# Nanobody variants against a sulfotransferase domain-containing protein

The target is a sulfotransferase domain-containing protein from an unclassified Synechococcus.

Target sequence: MMQKTTLPKVFVIGHHKIATRSIHQLFKVDGYKSIHWKGGRIAETMLKNMRMSQPLLKGIESACVYSDMEYLHDDGEFFYGHRLFPILDLQYPGSIFIFNTRNLDSWIKSQLAHKSKKSGLYVRRIRKGLKTIYPGRKIKNRDVIKMWRRTWQQHEDEVNRYFSGKSNLLRVNIESVESKKQLISSLRTFGYELTSDDLPYVGATPKKRKISSRHGKSAD

Starting nanobody, numbered sequentially along its chain: QVQLQESGGGLVQAGGSLRLSCAASGFTFSSYIMGWYRQAPGKEREFVAWIYNPRYIYYADSVKGRFTISRDNAKNTVYLQMNSLKPEDTAVYYCARDPPLRLFNPTYWGQGTQVTVSS

In silico complex, binder last:
């Protein structure tokens, strides 16, 4: 058996609110350098690097695991860094991709309930952004729900098409105990020495009603 | 206003080549991802390729190795060089601004140019 000298990078490419923080903690508790969201700074770094014709992860390449690479700007502009997964695969050969999923209707309910004290309801920020894109049109929650369903399906279709015939995609349904065990087993075969037998619970219960704020500051 | 005008379509025999062009105006061209899509009769519009700059290019599997996307920011123009054409490539080809990274931004489309590949 050949001795491993480096670990493959891991990219979590499912949407936020699908246990991305639990997956992040899975690695972090065993001492792996994992970065998660960073108040949108992962996404912002990727966009800046792309604009400057640099590798996507320039300046943050030292991490092993990357998750929640999304950014919602206050003016309604979105950057979904995880949708650049084909470029990540090209730029960081040998990387592993985790496609985390859950029940779509439950995910939509979670999105509709998502809020923070500072920004209020996430869905209201989405409607505000859509109004700037579609002026003169009344944007209701049902329009946002339609958009979320389309985006969900489009992303899943693109992931399925891209990874067809490839061996570096790991799927996980976070609502399935067996699926989560299989994910951990698969990660171990790539050399990750994970001590957990399941995804860590990270306190996603109602007592923490924080909404993922896309304008959070980085104080380093 | 955003305007996209495709040109360069036509009839070509299988194995042949065509070069499509798309002239863009009404926005800061170099700041946007530009792409090509196509729609065959009776089918949904499908992705072909996009480009932001030479390091950021992506192709659909069906055209990879045969098609080359490029852009000239000084001329506000994006190109699609199509080689080794097959009858399956027959479609109306559309130029687009801001394909799939920004799901909430509207995609702006040209009127399309017909490509017909005969056997």
């Amino acid at each position: 058996m050949m001795q491993k000298t480096t670990l493959p990078k891991v990219f979590v490419i499912g949407h936020h609110k699908i246990a991305t923080r639990s997956i992040h903690q899975l690695f972090k508790v065993d001492g792996y350098k994992s970065i998660h969201w960073k108040g949108g700074r992962i996404a912002e770094t990727m966009l800046k690097n792309m604009r400057m014709s640099q590798p996507l992860l320039k300046g943050i390449e030292s991490a092993c695991v990357y998750s929640d690479m999304e950014y919602l700007h206050d003016d309604g502009e979105f950057f979904y860094g995880h949708r650049l997964f084909p470029i990540l695969d090209l730029q960081y050969p040998g990387s592993i991709f985790i496609f985390n999923t859950r029940n779509l209707d439950s995910w939509i309910k979670s999105q509709l309930a998502h809020k923070s004290k500072k920004s209020g309801l996430y869905v209201r920020r989405i409607r505000k952004g859509l109004k700037t894109i579609y002026p003169g049109r009344k944007i209701k929650n049902r329009d946002v729900i339609k958009m979320w369903r389309r985006t969900w399906q489009q992303h899943e279709d693109e992931v399925n098409r891209y990874f067809s015939g490839k061996s570096n995609l790991l799927r996980v349904n976070i609502e399935s105990v067996e699926s989560k065990k299989q994910l951990i087993s698969s990660l171990r075969t790539f050399g990750y020495e994970l001590t957990s037998d399941d995804l860590p619970y990270v306190g996603a219960t109602p007592k923490k009603r924080k909404i993922s704020s896309r304008h959070g500051k980085s104080a380093d | 206003q955003v305007q996209l005008q495709e040109s360069g379509g036509g009839l070509v025999q299988a194995g042949g080549s065509l070069r499509l062009s798309c002239a863009a105006s009404g926005f800061t061209f170099s700041s946007y991802i530009m792409g090509w899509y196509r729609q065959a009769p009776g089918k949904e519009r499908e992705f072909v390729a996009w480009i932001y700059n030479p390091r950021y290019i992506y192709y659909a599997d069906s055209v990879k190795g045969r098609f080359t996307i490029s852009r000239d920011n000084a001329k506000n123009t994006v190109y699609l060089q199509m080689n080794s054409l097959k009858p399956e490539d027959t479609a109306v080809y559309y130029c687009a601004r801001d394909p799939p990274l920004r799901l909430f931004n509207p995609t702006y489309w040209g009127q399309g140019t017909q490509v017909t590949v005969s056997s």

All structures and binding outcomes here are predicted by computation, not measured.

1. Does Ile33→Val/Tyr56→Trp strengthen the binder's hold on the target? Prediction: No, binding is far weaker than for the parent, meaning the best design so far, which only an improved variant replaces. In the parent, CDR1 Ile33 touches target Met50, while CDR2 Tyr56 lies against target Met50, Leu56 and Ile87 and hydrogen-bonds to Gln91 and the backbone of Gln54 and Leu56. The variant cannot be placed reliably, and the two mutations cannot be judged separately.

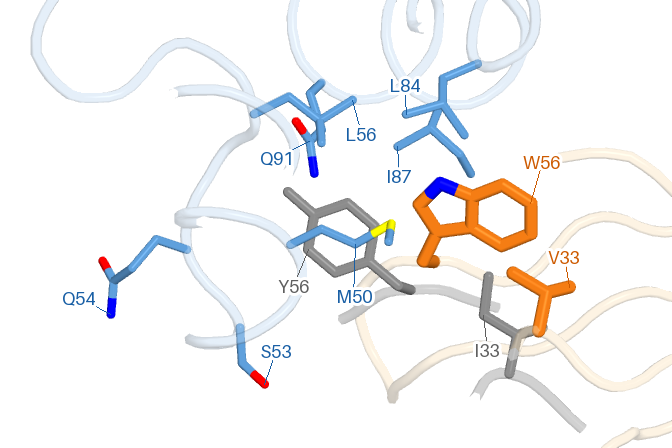
Ile33→Val/Tyr56→Trp near target Met50, Leu56 and Gln91, with old side chains gray, new ones orange and target residues blue. Only one of the repeated predictions is pictured each time, with dashes for its possible hydrogen bonds; the text follows the consensus of the predictions, so the two can differ.

2. Would Arg55→Gly be preferred over the parent for engaging the target? Prediction: No, they bind about equally. In CDR2, Arg55 hydrogen-bonds to the backbone of target Ser53 and lies along Ser53, Gln54 and Pro55. Glycine only grazes Ser53, which binder Tyr56 now touches, suggesting that the arginine contributes little.

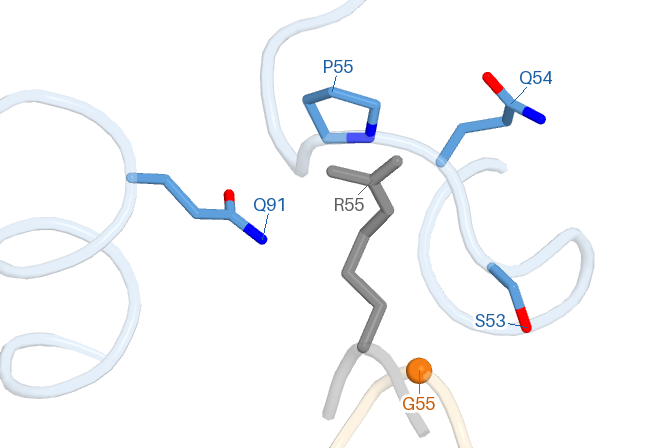
Arg55→Gly beside target Ser53, Gln54 and Pro55.

3. Does Arg55→Gln/Pro106→Arg tighten or loosen the modelled complex? Prediction: Neither, to any clear degree. Of Arg55's contacts, glutamine keeps only the packing against target Ser53. In CDR3, Arg106 reaches target Ile133 and Tyr134, where proline had no consistent partner, but the mutations together bring no net benefit.

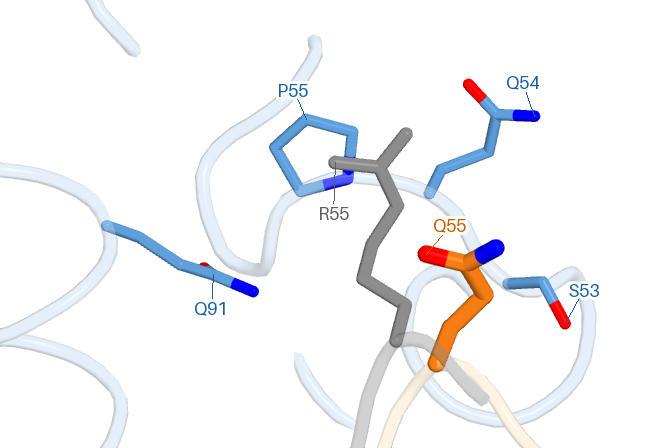
Arg55→Gln beside target Ser53, Gln54 and Pro55.

4. Say we introduce Tyr52→Leu/Arg55→Gly: gain, loss or no real change in binding? Prediction: Loss. In CDR2, Tyr52 covers target Met50 and Arg51, whereas leucine reaches only Met50, and Gly55 makes no lasting contact. Since Arg55→Gly alone is neutral, losing the aromatic ring is the likelier cause.

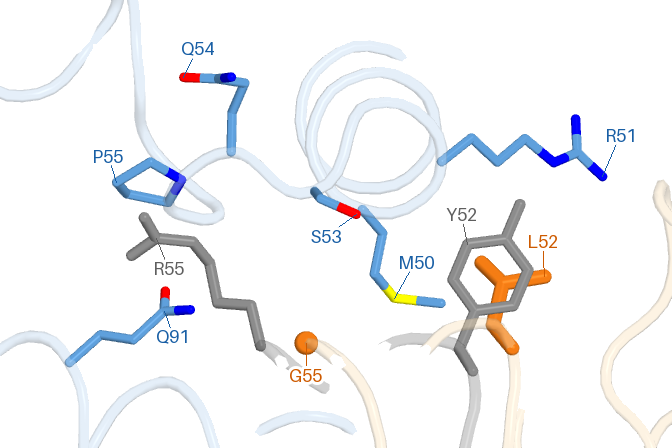
Tyr52→Leu/Arg55→Gly near target Met50, Arg51 and Ser53.

5. Is the Tyr58→Asp version a better binder than the parent? Prediction: No, it is poorer. The CDR2 tyrosine rests on target Pro86 and Tyr162. Aspartate instead forms a salt bridge with target Arg161 but sits near the like-charged Glu158, and the binder shifts. The new ion pair apparently cannot make up for the lost ring packing and the repulsion.

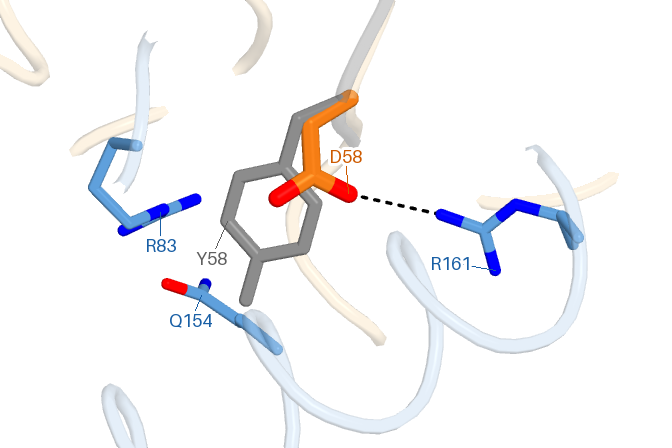
Tyr58→Asp near target Arg83, Gln154 and Arg161, with the old binder overlaid on the new pose.

6. Does Pro100→Ile strengthen the binder's hold? Prediction: Yes, binding is stronger, and this variant becomes the parent. The backbone of CDR3 Pro100 hydrogen-bonds to target Arg83, while isoleucine has no consistent partner, so contacts do not explain the gain. Removing proline's backbone constraint may let the loop settle more favorably.

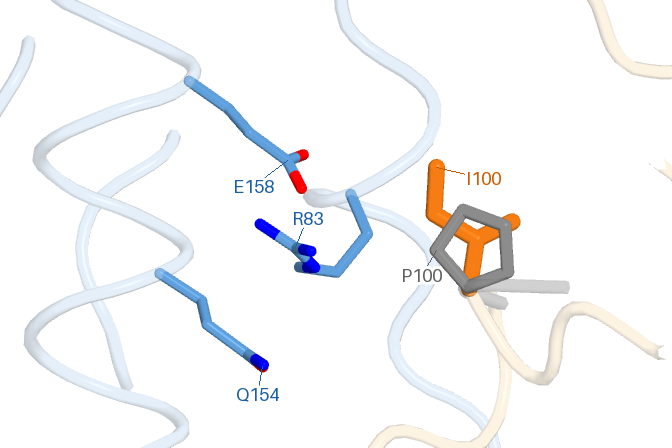
Pro100→Ile near target Arg83, Gln154 and Glu158.

7. Would Arg55→Glu/Leu103→Tyr be preferred over the parent? Prediction: Yes, it binds better, and both mutations carry forward. In CDR3, Leu103 touches target Arg83, whereas tyrosine pairs backbone to backbone with target Phe78, lies against Phe78, Tyr80, Met147 and Thr151, and hydrogen-bonds to Thr151. Glu55 trades arginine's contacts for simple packing against target Ser53. Position 103 looks the likelier contributor, although neither mutation is tested alone.

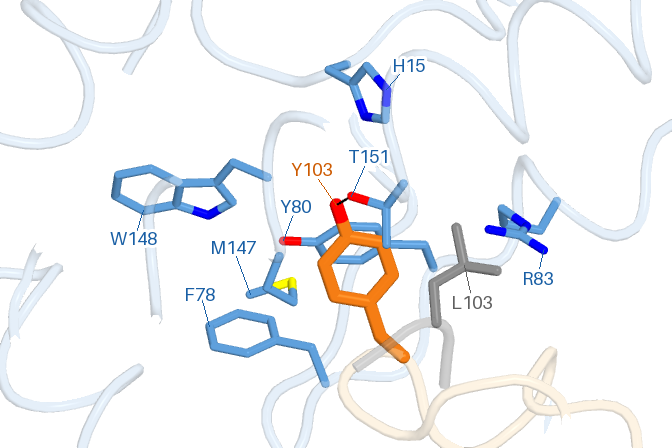
Leu103→Tyr among target Phe78, Tyr80, Met147 and Thr151.

8. Does Phe104→Trp tighten or loosen the modelled complex? Prediction: It loosens it. In CDR3, Phe104 occupies a largely hydrophobic patch that includes target Phe78, Ile126, Leu130 and Met147. Tryptophan keeps those four and adds Leu72 but loses Glu77 and Gly129, while binder Ile100 loses a contact with target Leu84. The larger ring may disturb how the loop sits.

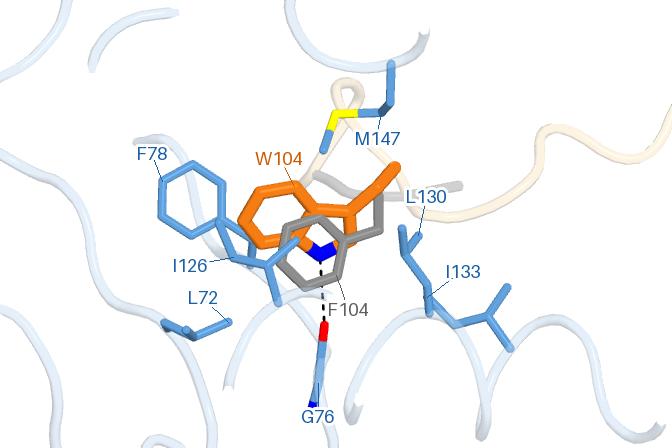
Phe104→Trp among target Phe78, Ile126, Leu130 and Met147.

9. Say we introduce Tyr103→Thr: gain, loss or no real change? Prediction: Gain, making this the new parent. Threonine gives up target Met147 and Thr151 but keeps the backbone pairing with Phe78 and the packing against Phe78 and Tyr80. It adds a hydrogen bond to the Tyr80 backbone, and the backbone of binder Phe104 gains one to target Tyr134. A short hydroxyl-bearing side chain seems well suited to this target strand.

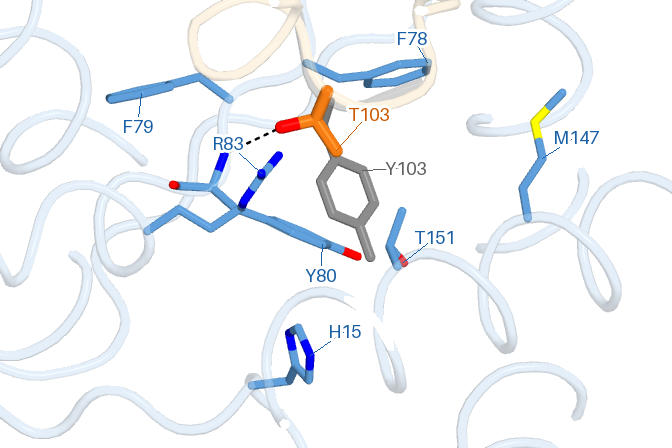
Tyr103→Thr beside target Phe78, Phe79 and Tyr80.

10. Is the Thr103→Phe/Pro106→Ser version a better binder than the parent? Prediction: No, it is far poorer. Phe103 touches target Phe78 and Leu130 but loses both hydrogen bonds to the strand. Ser106 only brushes target Tyr134, on which proline rests in this parent. Either change, or both, could account for the drop.

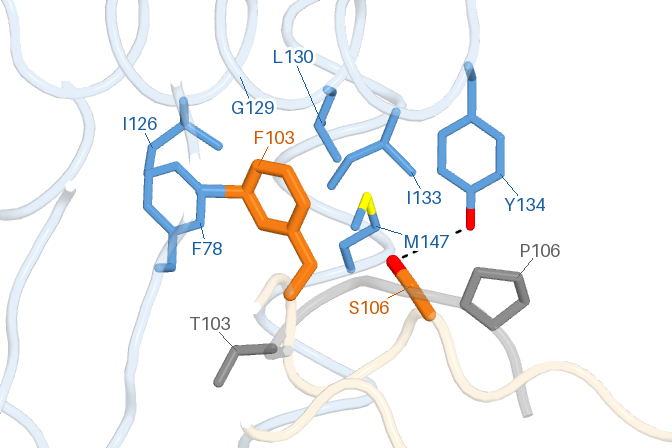
Thr103→Phe/Pro106→Ser near target Phe78, Leu130 and Tyr134.

11. Does Tyr52→Phe/Tyr56→Asn strengthen the binder's hold? Prediction: No, binding gets much weaker. Phe52 preserves the contacts with target Met50 and Arg51. Asn56 retains target Met50 and Gln91 but loses tyrosine's other packing and both hydrogen bonds to the target backbone. This points toward position 56 without isolating it.

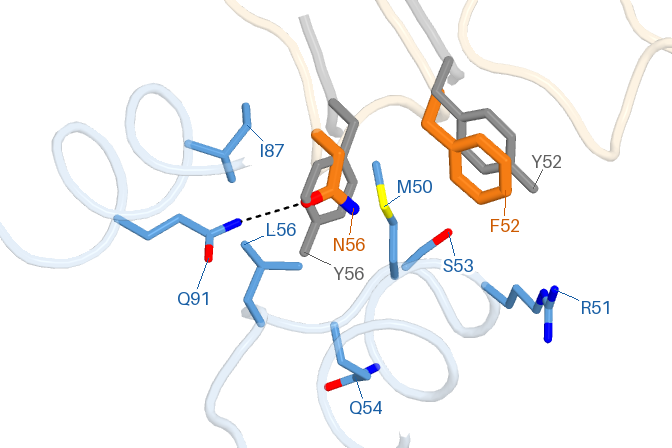
Tyr52→Phe/Tyr56→Asn near target Met50, Arg51, Leu56 and Gln91.

12. Would Trp50→Leu/Thr103→Trp be preferred over the parent? Prediction: No, the parent binds far better. In CDR2, Trp50 spans target Met50, Leu84 and Ile87, none of which leucine reliably reaches. Trp103 touches target Tyr80 and Thr151 but lacks threonine's hydrogen bonds to the strand, and the binder moves. With two sites disrupted, each mutation's share is unknown.

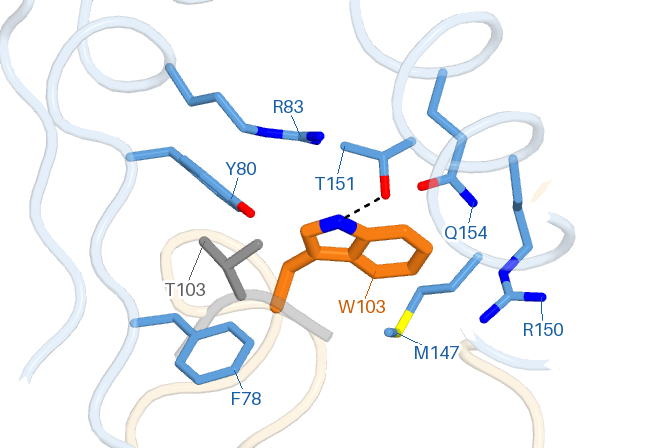
Thr103→Trp near target Phe78, Tyr80 and Thr151.

13. Does Tyr56→Asn alone tighten or loosen the modelled complex? Prediction: It loosens it greatly. Of tyrosine's network, only the contact with target Met50 survives, and CDR3 loses hydrogen bonds too. Asparagine is probably too short to combine hydrophobic packing with polar bonding as tyrosine does.

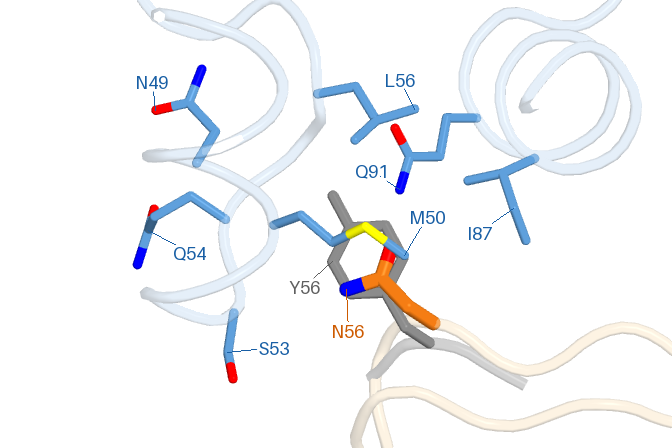
Tyr56→Asn among target Met50, Gln54, Leu56 and Gln91.

14. Say we introduce Tyr58→Glu: gain, loss or no real change? Prediction: A large loss. The ring that rests on target Pro86 and Tyr162 is gone, and the modelled placement is too uncertain to assign new contacts. Together with the aspartate result, this suggests that an acid is a poor substitute for the aromatic surface.

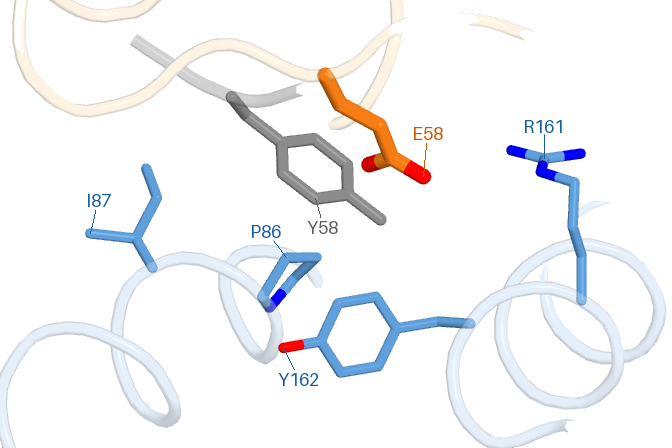
Tyr58→Glu near target Pro86, Arg161 and Tyr162.

15. Is the Leu101→Trp version a better binder than the parent? Prediction: No, it is far poorer. In CDR3, Leu101 nestles among target Leu47, Met50, Phe79 and Leu84. Tryptophan instead lies along target Glu77, Phe78 and Phe79, pairing with the Phe79 backbone. The binder shifts and its Thr103 loses the backbone bond to target Phe78, as though the added bulk displaces the loop.

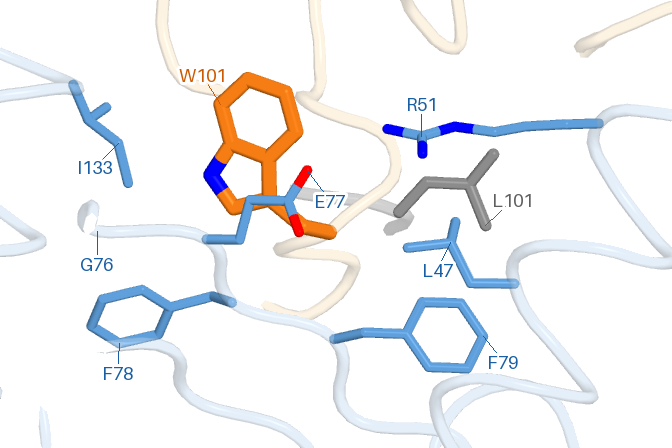
Leu101→Trp near target Leu47, Glu77, Phe78 and Phe79.

16. Does Arg102→Ser strengthen the binder's hold? Prediction: No, binding gets much weaker. Both residues only skim target Phe78, so direct contacts do not explain it. Binder Thr103 and Phe104 lose their hydrogen bonds to target Tyr80 and Tyr134, respectively, so arginine may help maintain the shape of CDR3.

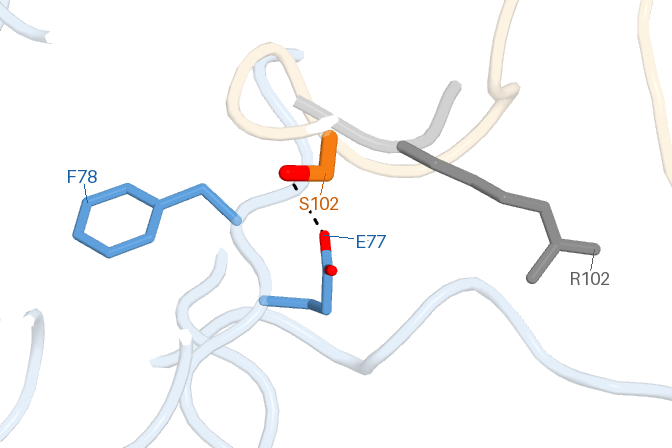
Arg102→Ser beside target Glu77 and Phe78.

17. Would Leu101→Phe be preferred over the parent? Prediction: No, the parent binds better. Phenylalanine keeps target Leu47, Met50 and Phe79 but misses Leu84, and a new salt bridge from binder Asp98 to target Arg83 does not rescue it. As with tryptophan, a ring seems to fit this site less well than branched leucine.

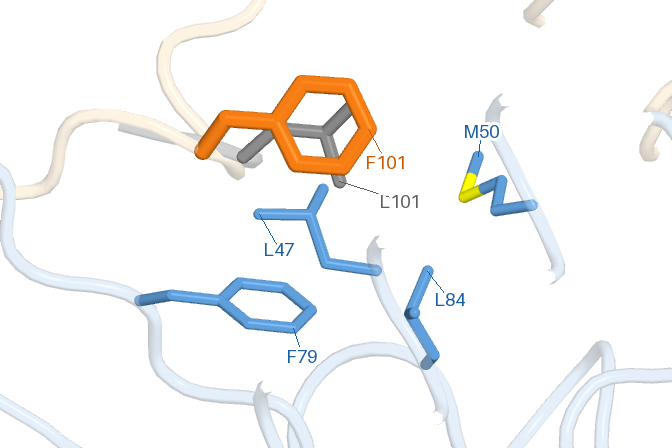
Leu101→Phe among target Leu47, Met50, Phe79 and Leu84.

18. Does Tyr52→Leu alone tighten or loosen the modelled complex? Prediction: It loosens it greatly. Leucine still touches target Met50 and Arg51, but the pose changes: binder Tyr56, Asp61 and Leu101 lose contacts with target Gln54, Lys166 and Leu47, respectively. The aromatic ring may help orient the whole binder.

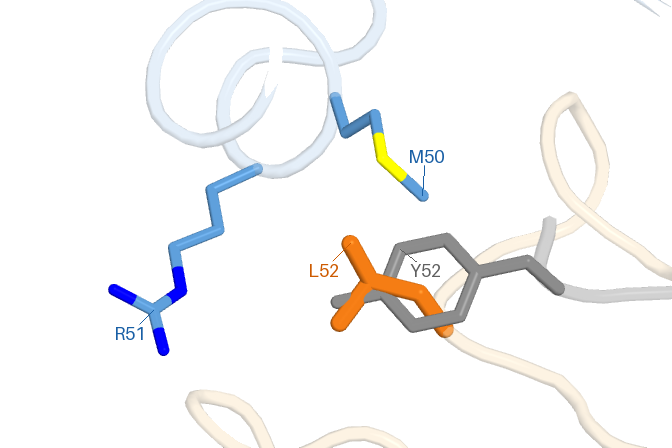
Tyr52→Leu beside target Met50 and Arg51.

The best design overall comes from trial 9. It carries Arg55→Glu/Pro100→Ile/Leu103→Thr and is predicted to bind far better than the starting nanobody, with a confidently modelled interface.

Final sequence: QVQLQESGGGLVQAGGSLRLSCAASGFTFSSYIMGWYRQAPGKEREFVAWIYNPEYIYYADSVKGRFTISRDNAKNTVYLQMNSLKPEDTAVYYCARDPILRTFNPTYWGQGTQVTVSS

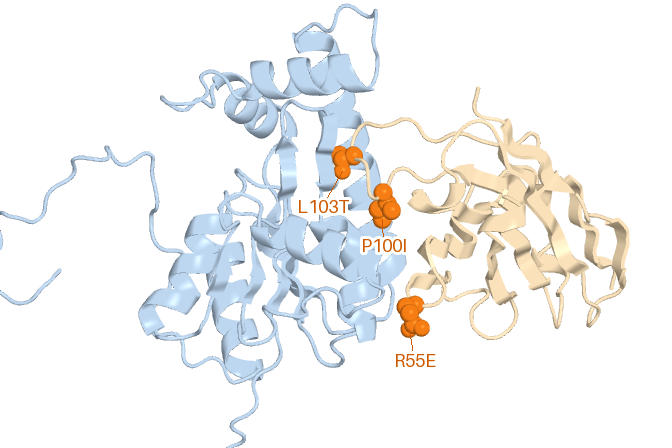
The final complex, with the target pale blue, the binder pale orange and the side chains of Arg55→Glu/Pro100→Ile/Leu103→Thr as orange spheres.

Against this target, the predictions favor an aromatic CDR2. Binder Trp50 and Tyr52 cover the area around target Met50, binder Tyr56 combines packing with hydrogen bonds to the target backbone and Gln91, and binder Tyr58 rests on target Pro86 and Tyr162. Binder position 55 tolerates quite different side chains.

In CDR3, they favor isoleucine over proline at 100, branched leucine at 101, and arginine over serine at 102 despite its minimal contact. Threonine at 103 hydrogen-bonds along the target strand at Phe78 and Tyr80, and phenylalanine at 104 fits the hydrophobic patch around target Leu130 and Met147.

They disfavor leucine at binder position 52, asparagine at 56, acids at 58, aromatic rings at 101 and tryptophan at 104. Leucine at 50, tryptophan at 56, and phenylalanine or tryptophan at 103 also warrant caution, although each appears only alongside a second mutation.